# Nanobody variants against a Haloferax DUF4258 domain-containing protein

Target, a DUF4258 domain-containing protein from Haloferax (possibly one domain of it): MAVEPPPAEFTAYEPTRHVIQHAKGLSKGPNRHVDADLLRECIESGAARKVNRGMWRFEKEIAGVEFAVVVSSDSNEIITAFPTVVNRAEAEHIGYWADDELDDLEAAQEYHEQKPREY

Starting nanobody (VHH): EVKLVESGGGLVQPGGSLRLSCAASGRTLDNFFLGWYRQTPGKQRDLVAGILDLGRTKYGDSVKGRFTISRDNTKNTVYLQMNSLKPEDTAVYYCAALVYNPNTLRLDHYWGQGTQVTVSS

A model of the two together, with the target as the first chain:
């Protein structure tokens, strides 16, 4: 059975409370710097990859940092978003991310690597 | 390959405005990080403004509220509108286009040759 990727349209998805809290800087753990505009960039211009049954990732490199936005194709929700790779030297060279943002993003990447991957 | 050509620089009095343009040729700028950088003699290039595919922007602290970056994908062009110019804005301004290369897992960097902006009485 061919599996169609979910819509590459930000407005097709409802963010979960978890995602909203991160976008407002109200979550526990390192700041992921994933506001609404970044979520939109990832979903509408990133690459979709199936993770498991009913779960997809939109992946995009943004100025030396790779992000993943995980959606449920069953519920059309944005489940979570996080940095997957921080190329610190390149990101510093580009200058888009401030140094303290890069510190946060590296911590967020490490925090996520320590959790079980269901997506 | 991408070629970038800047234009619009010049001499302007403090408080004045300039609009820089960066025209790209060779391929479309889809999936590129686009930015304006500036450099003064003896210093490193600093990001002035950056813009992503769908319009998310970032500005250097010293130019926030005065400069606006924009892109016109139909013309393969990125712009920098510079208002309320100060002598401290004097620099060579460079357009840059950066794109992820999945074969090398690195960014390819394309730079223009630069355009001089001088803010002086």

The site on the target combines an acidic, mostly helical stretch from D35 to E44, a strand carrying K60 to I62, and a region from E90 to E101 that presents hydrophobic I94 and Y96. In the starting binder, CDR2 lies along the acidic stretch and reaches target K60, I62, Y96 and E101. CDR1, CDR3 and framework residues gather around target I94. Numbering is sequential along each chain and follows no antibody scheme.

All structures and binding outcomes here come from a structure prediction model, and none is an experimental measurement. Each design is made from, and compared with, the best sequence so far, called the template.

## 1. F33Y and K58I

Swapping F33Y in CDR1 and K58I in CDR2 is computed to be unfavorable. In the template, F33 rests against target I94 and Y96. Binder K58 lies along target Y96, hydrogen bonds to its backbone and forms a salt bridge with target E101. Isoleucine can supply neither polar interaction, while tyrosine adds a hydroxyl at a hydrophobic contact. The variant cannot be placed reliably, and either swap could be responsible.

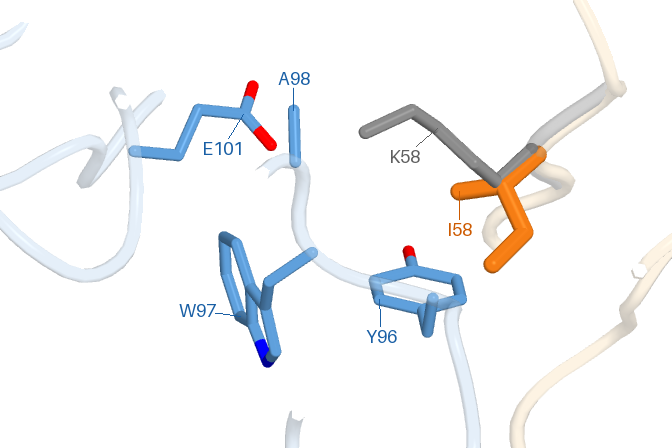
K58I laid onto the template's pose, with the old side chain gray, the new one orange, and target Y96, W97, A98 and E101 blue. Only one of the repeated predictions is pictured each time, with dashes for its possible hydrogen bonds; the text counts only contacts that most of the models share.

## 2. F33I and H109E

With F33I in CDR1 and H109E in CDR3, predicted affinity rises sharply. I33 touches target A63, where phenylalanine meets I94 and Y96. Binder position 109 trades a hydrogen bond with target E90 for a hydrogen bond and close contact with H93.

Nearby, binder L52 gains contact with target Y96, and binder K58 reaches target W97 but loses its hydrogen bond to the Y96 backbone. Framework Y37 and L47 lose their contacts with target I94 and Y96, respectively. A smaller side chain at 33 and a new polar partner for 109 may seat the binder better, though their contributions cannot be separated. Both swaps enter the template.

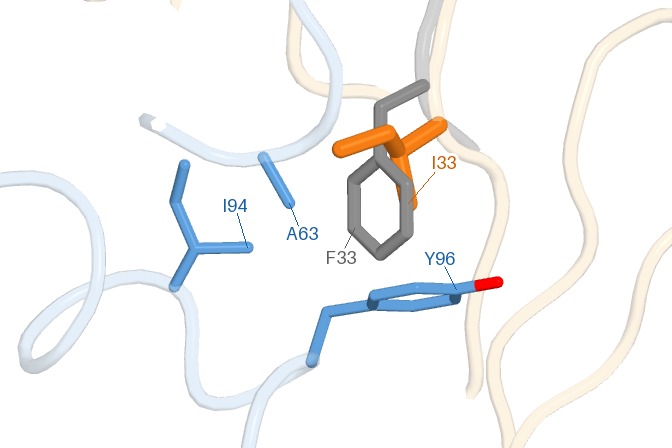
F33I beside target A63, I94 and Y96.

## 3. G50L

The CDR2 swap G50L scores far below the template. G50 only grazes target Y96, and the leucine variant has no dependable binding mode. Glycine probably leaves room for the target's ring that a branched side chain would crowd.

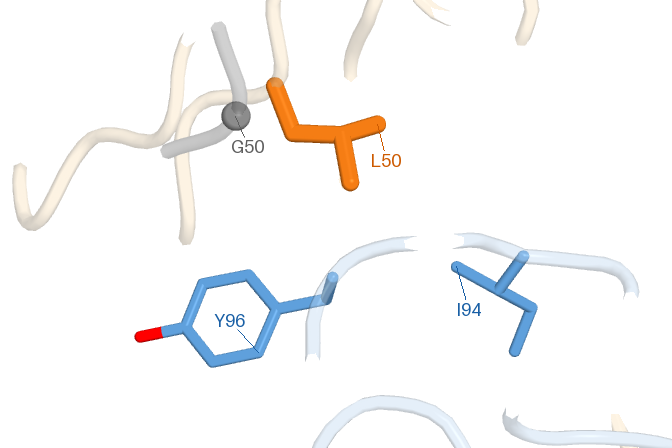
G50L with target I94 and Y96.

## 4. G55H

The predicted effect of G55H, also in CDR2, is strongly negative. The backbone of G55 hydrogen bonds to target E41, whereas with histidine the binder's placement is uncertain. Glycine allows backbone angles that are costly for other residues, so it may be needed to shape the loop around this carboxylate.

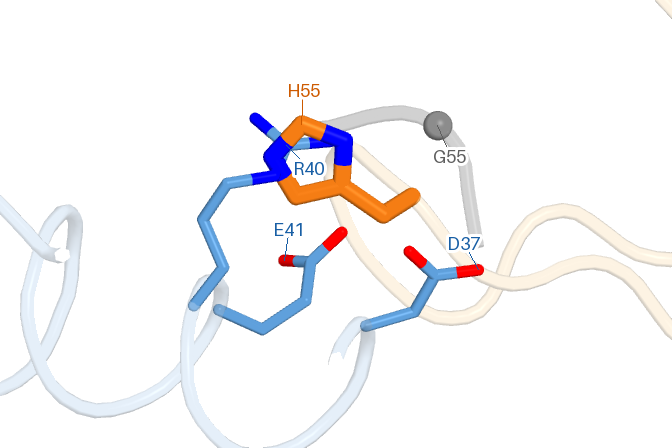
G55H laid onto the template's pose near target D37, R40 and E41.

## 5. R56P

The design carrying R56P in CDR2 is expected to be a weaker binder. R56 forms a salt bridge with target D35, lies against D37, L38 and E41, and hydrogen bonds to Y96, while its backbone bonds to E41. Proline keeps only the packing with target D37 and E41, and neighboring G55 loses its backbone bond to E41 too. The likely cause is that proline has neither a positive charge nor a backbone NH to offer this acidic surface.

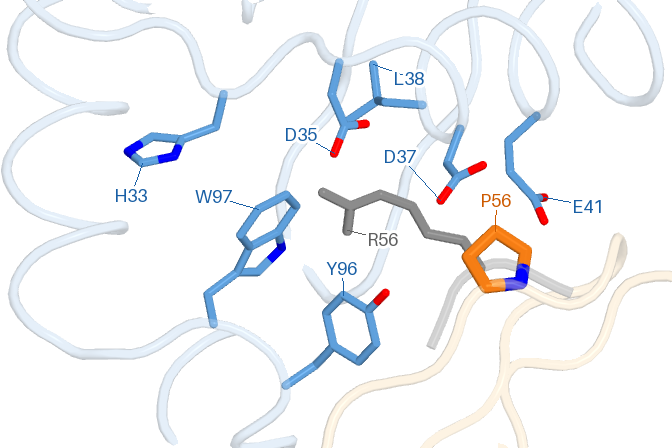
R56P among target residues including D35, D37, L38, E41 and Y96.

## 6. I33Y

Predicted affinity falls with I33Y in CDR1. Tyrosine gives up isoleucine's contact with target A63 and lies against I94 and Y96, as the starting phenylalanine does. This single swap suggests that a compact aliphatic side chain fits here better than a ring, even though the ring reaches the hydrophobic patch.

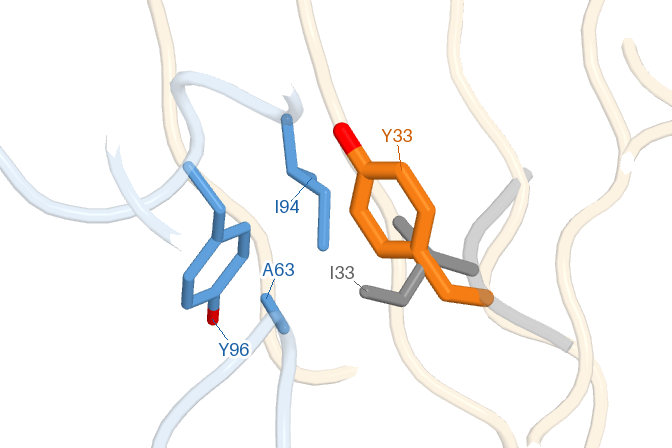
I33Y with target A63, I94 and Y96.

## 7. L54G and R56Y

Together, the CDR2 swaps L54G and R56Y are computed to be highly unfavorable. L54 sits against target R40, E41 and E44, and its backbone hydrogen bonds to R40 and E41. Glycine removes that side chain and may loosen the loop, while tyrosine cannot replace the R56 salt bridge to target D35. No reliable complex emerges to show which loss matters more.

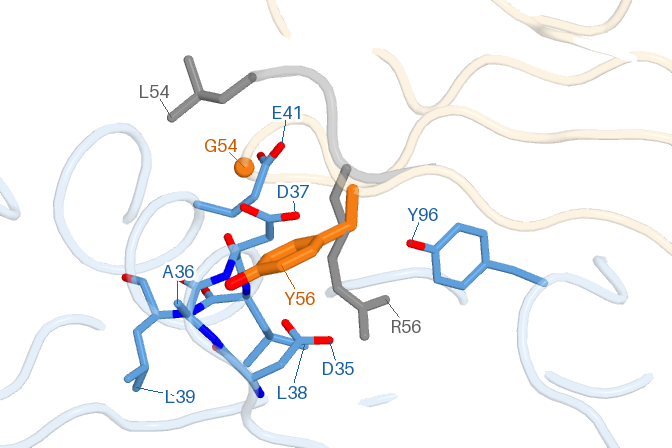
R56Y and L54G laid onto the template's pose near target D35, D37, L38, E41 and Y96.

## 8. L54N

On its own, L54N scores far below the template. Asparagine is close to leucine in size but polar, and the model finds no convincing position for this binder. Leucine probably covers the nonpolar stems of target R40, E41 and E44, a role an amide fills poorly. Even a charged helix can offer a hydrophobic surface.

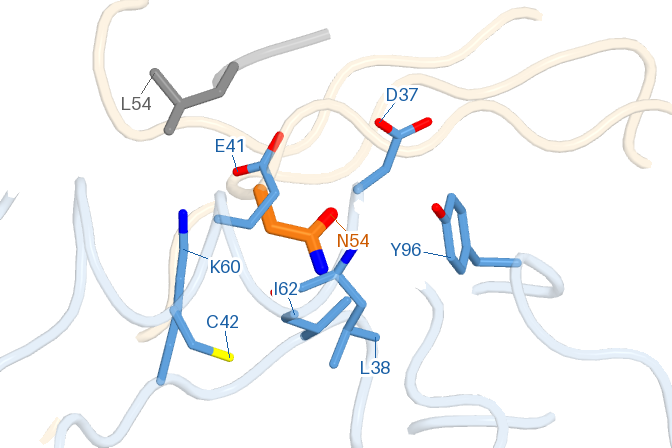
L54N laid onto the template's pose, with target residues including L38, E41, K60 and I62.

## 9. I33T and L52W

Combining I33T in CDR1 with L52W in CDR2 makes predicted affinity fall steeply. L52 nestles among target E41, I62 and Y96, where tryptophan may be too bulky. Threonine puts a hydroxyl where I33 makes a nonpolar contact with target A63. Either could disturb the fit, and the variant's structure is too uncertain to tell.

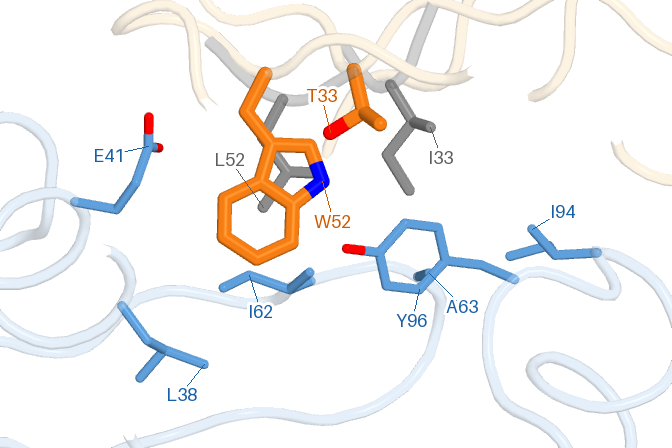
L52W and I33T with target L38, E41, I62, A63, I94 and Y96.

## 10. L54S and E109H

L54S in CDR2 and E109H in CDR3 have a large negative predicted effect. The design has no well-defined docked position. Serine, like asparagine in design 8, replaces leucine with a polar group against the target helix. E109H restores the starting histidine and removes the glutamate that pairs with target H93. Losing L54 could be enough to explain the result, but the reversion may contribute.

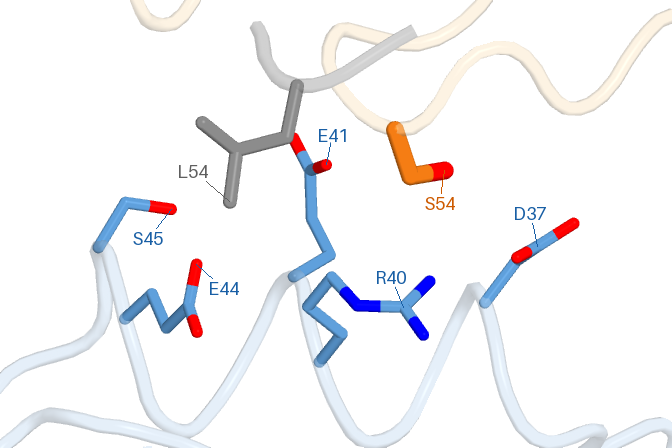
L54S near target D37, R40, E41, E44 and S45.

## 11. N31M and R56I

The design with N31M in CDR1 and R56I in CDR2 is expected to be a much weaker binder. N31 only brushes target S45 and K60, whereas R56 is closely engaged with the acidic stretch. Replacing arginine with a short, uncharged side chain is therefore the likelier cause, although neither swap is isolated and the variant's contacts cannot be trusted.

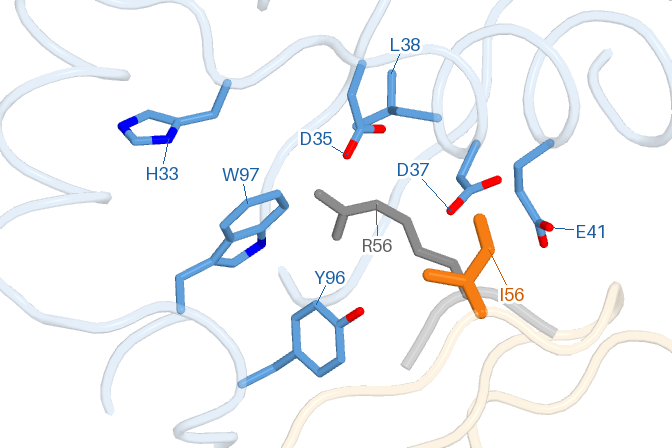
R56I with target residues including D35, D37, L38, E41 and Y96.

## 12. D30S and Y100N

D30S in CDR1 together with Y100N in CDR3 is computed to be favorable. Position 30 makes no lasting contact with the target before or after. Y100 only skims target E61 and E90, but the shorter N100 sits against E61 and hydrogen bonds to its backbone.

Binder I33 shifts from target A63 to I62, while framework Y37 and L47 gain contacts with target G95 and Y96, respectively. Binder E109 loses its packing against target H93 but keeps the hydrogen bond. The new bond to the strand is a plausible source of the gain, though removing a negative charge may also help against an acidic target. Both swaps are carried forward.

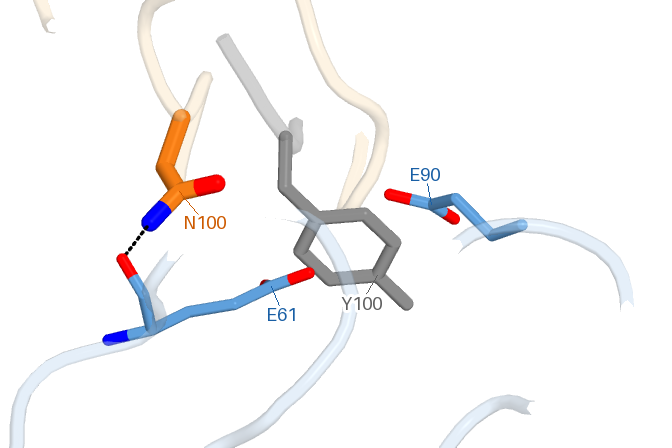
Y100N beside target E61 and E90.

## 13. I33Y and R56I

Pairing I33Y in CDR1 with R56I in CDR2 scores far below the updated template. The swaps put a ring where I33 meets target I62 and remove the charge that pairs with target D35, and the binder's placement becomes unclear. I33Y alone has a smaller cost on the earlier template, which suggests that losing arginine adds to the penalty.

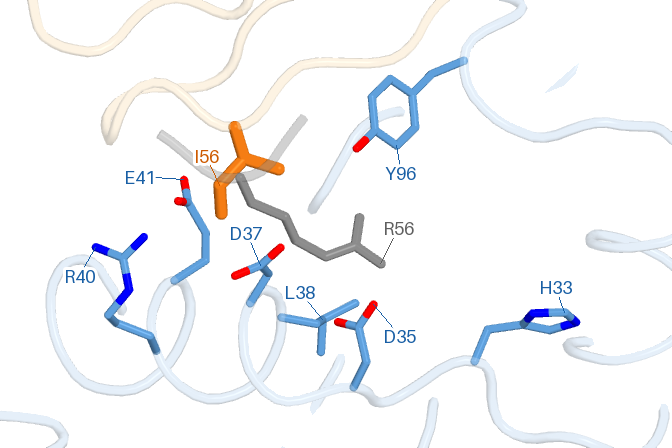
R56I near target D35, D37, L38, R40, E41 and Y96.

## 14. L52F and R56K

Predicted affinity falls greatly with the CDR2 swaps L52F and R56K. Both look conservative, yet no credible bound arrangement results. Phenylalanine stays hydrophobic but needs more room among target E41, I62 and Y96. Lysine stays positive but lacks the flat guanidinium group with which arginine engages target D35. Shape thus seems to matter at one or both positions.

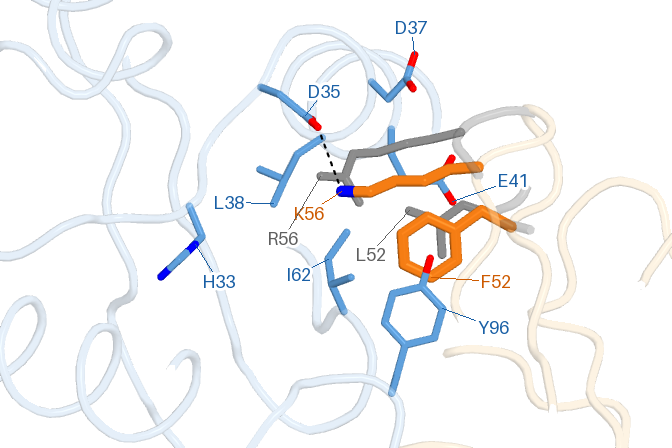
R56K and L52F with target residues including D35, E41, I62 and Y96.

## 15. L52Y and R56H

At the same positions, L52Y and R56H are computed to be very unfavorable. Y52 touches target D37 and E41 and hydrogen bonds to Y96, but lacks leucine's contact with I62. H56 touches and hydrogen bonds to target D37, giving up arginine's interactions with D35, L38 and E41.

The backbone bonds from binder L54 to target R40 and from binder G55 to target E41 also disappear. A new salt bridge between CDR3 R106 and target E90 does not compensate. The rings appear to shift CDR2 out of its close fit with the helix.

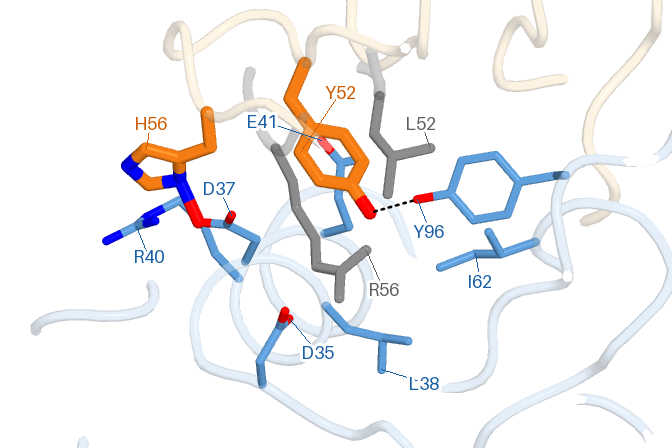
R56H and L52Y among target D35, D37, L38, R40, E41, I62 and Y96.

## 16. L52H and R56H

The double histidine swap, L52H and R56H, has a strongly negative predicted effect. Its contacts cannot be assigned with confidence. Histidine is more polar than leucine, and it is shorter than arginine and mostly uncharged at neutral pH. It probably suits neither the hydrophobic contact with target I62 nor the pairing with target D35.

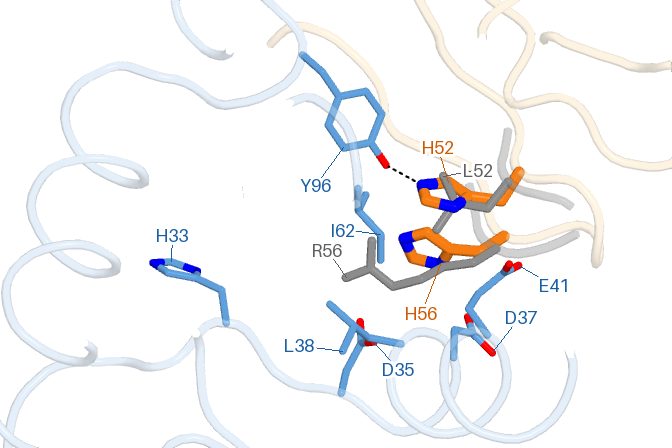
R56H and L52H near target D35, D37, E41, I62 and Y96.

## 17. D53P

The CDR2 swap D53P scores above the template. D53 forms a salt bridge with target K60 and a backbone hydrogen bond to E41, but also holds its negative charge close to that glutamate. Proline simply rests against target K60, and binder L52 loses contact with target Y96. Relief of the repulsion, perhaps with a stiffer loop, may outweigh the lost interactions. P53 joins the template.

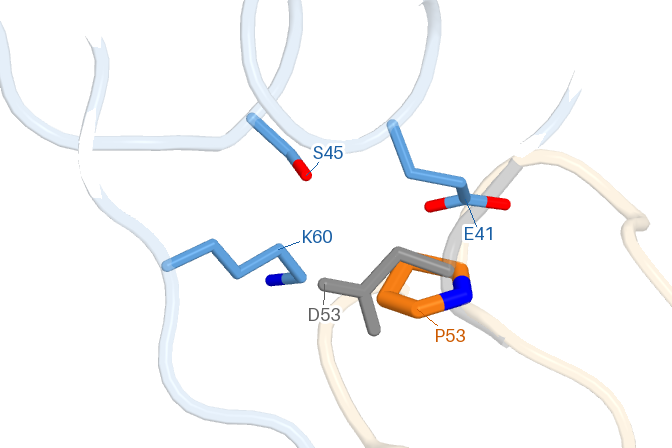
D53P with target E41, S45 and K60.

## 18. K58I

With K58I alone in CDR2, the design is expected to be a far weaker binder. In this template K58 lies along target Y96 and W97, hydrogen bonds to the Y96 backbone and forms a salt bridge with E101. The isoleucine variant does not dock reliably. Consistent with design 1, the position seems to need lysine's reach and charged tip as well as its nonpolar stem.

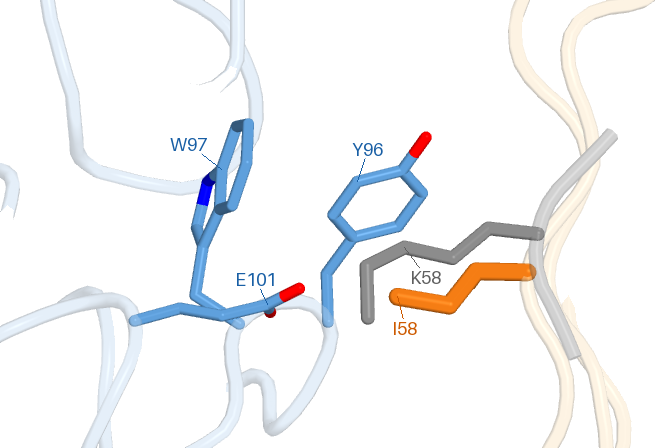
K58I beside target Y96, W97 and E101.

## The final design

Design 17 is the best overall. It carries D30S, F33I, D53P, Y100N and H109E, scores far above the start, and has a confidently predicted interface.

Final sequence: EVKLVESGGGLVQPGGSLRLSCAASGRTLSNFILGWYRQTPGKQRDLVAGILPLGRTKYGDSVKGRFTISRDNTKNTVYLQMNSLKPEDTAVYYCAALVNNPNTLRLDEYWGQGTQVTVSS

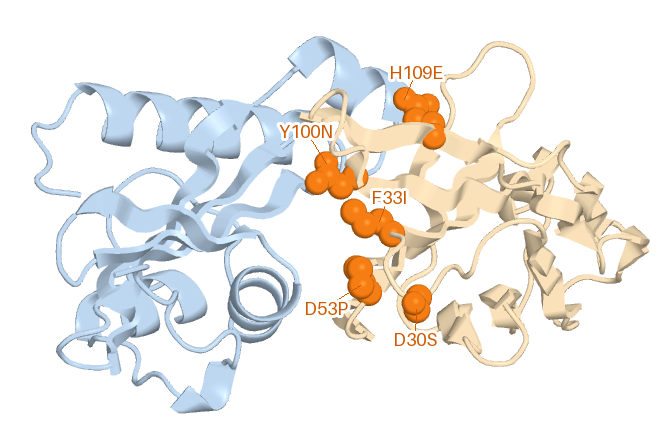
The whole final complex, with the target pale blue, the binder pale orange and the side chains that differ from the start as orange spheres.

## What this target wants from a binder

The predictions favor an interface carried by CDR2, with the backbone of binder positions 54 to 56 hydrogen bonded to target E41. They favor leucines at 52 and 54, glycines at 50 and 55, and long, positive R56 and K58 facing target D35 and E101. At binder position 53, neutral proline is preferred to aspartate.

Around this core, the favored combination has compact, hydrophobic I33 near target I62, and polar N100 and E109 bonding to the target's E61 backbone and H93. Binder Y37, L47, L98 and L107 add packing, and binder R45 bonds to the backbone of target H93, though none of these is varied.

The predictions argue against bulk at binder positions 50 and 55, a small or polar residue at 54, proline at 56, isoleucine at 58 and tyrosine at 33. Rings at 52 and other replacements for R56, even lysine, also fare badly, although that evidence comes only from paired swaps.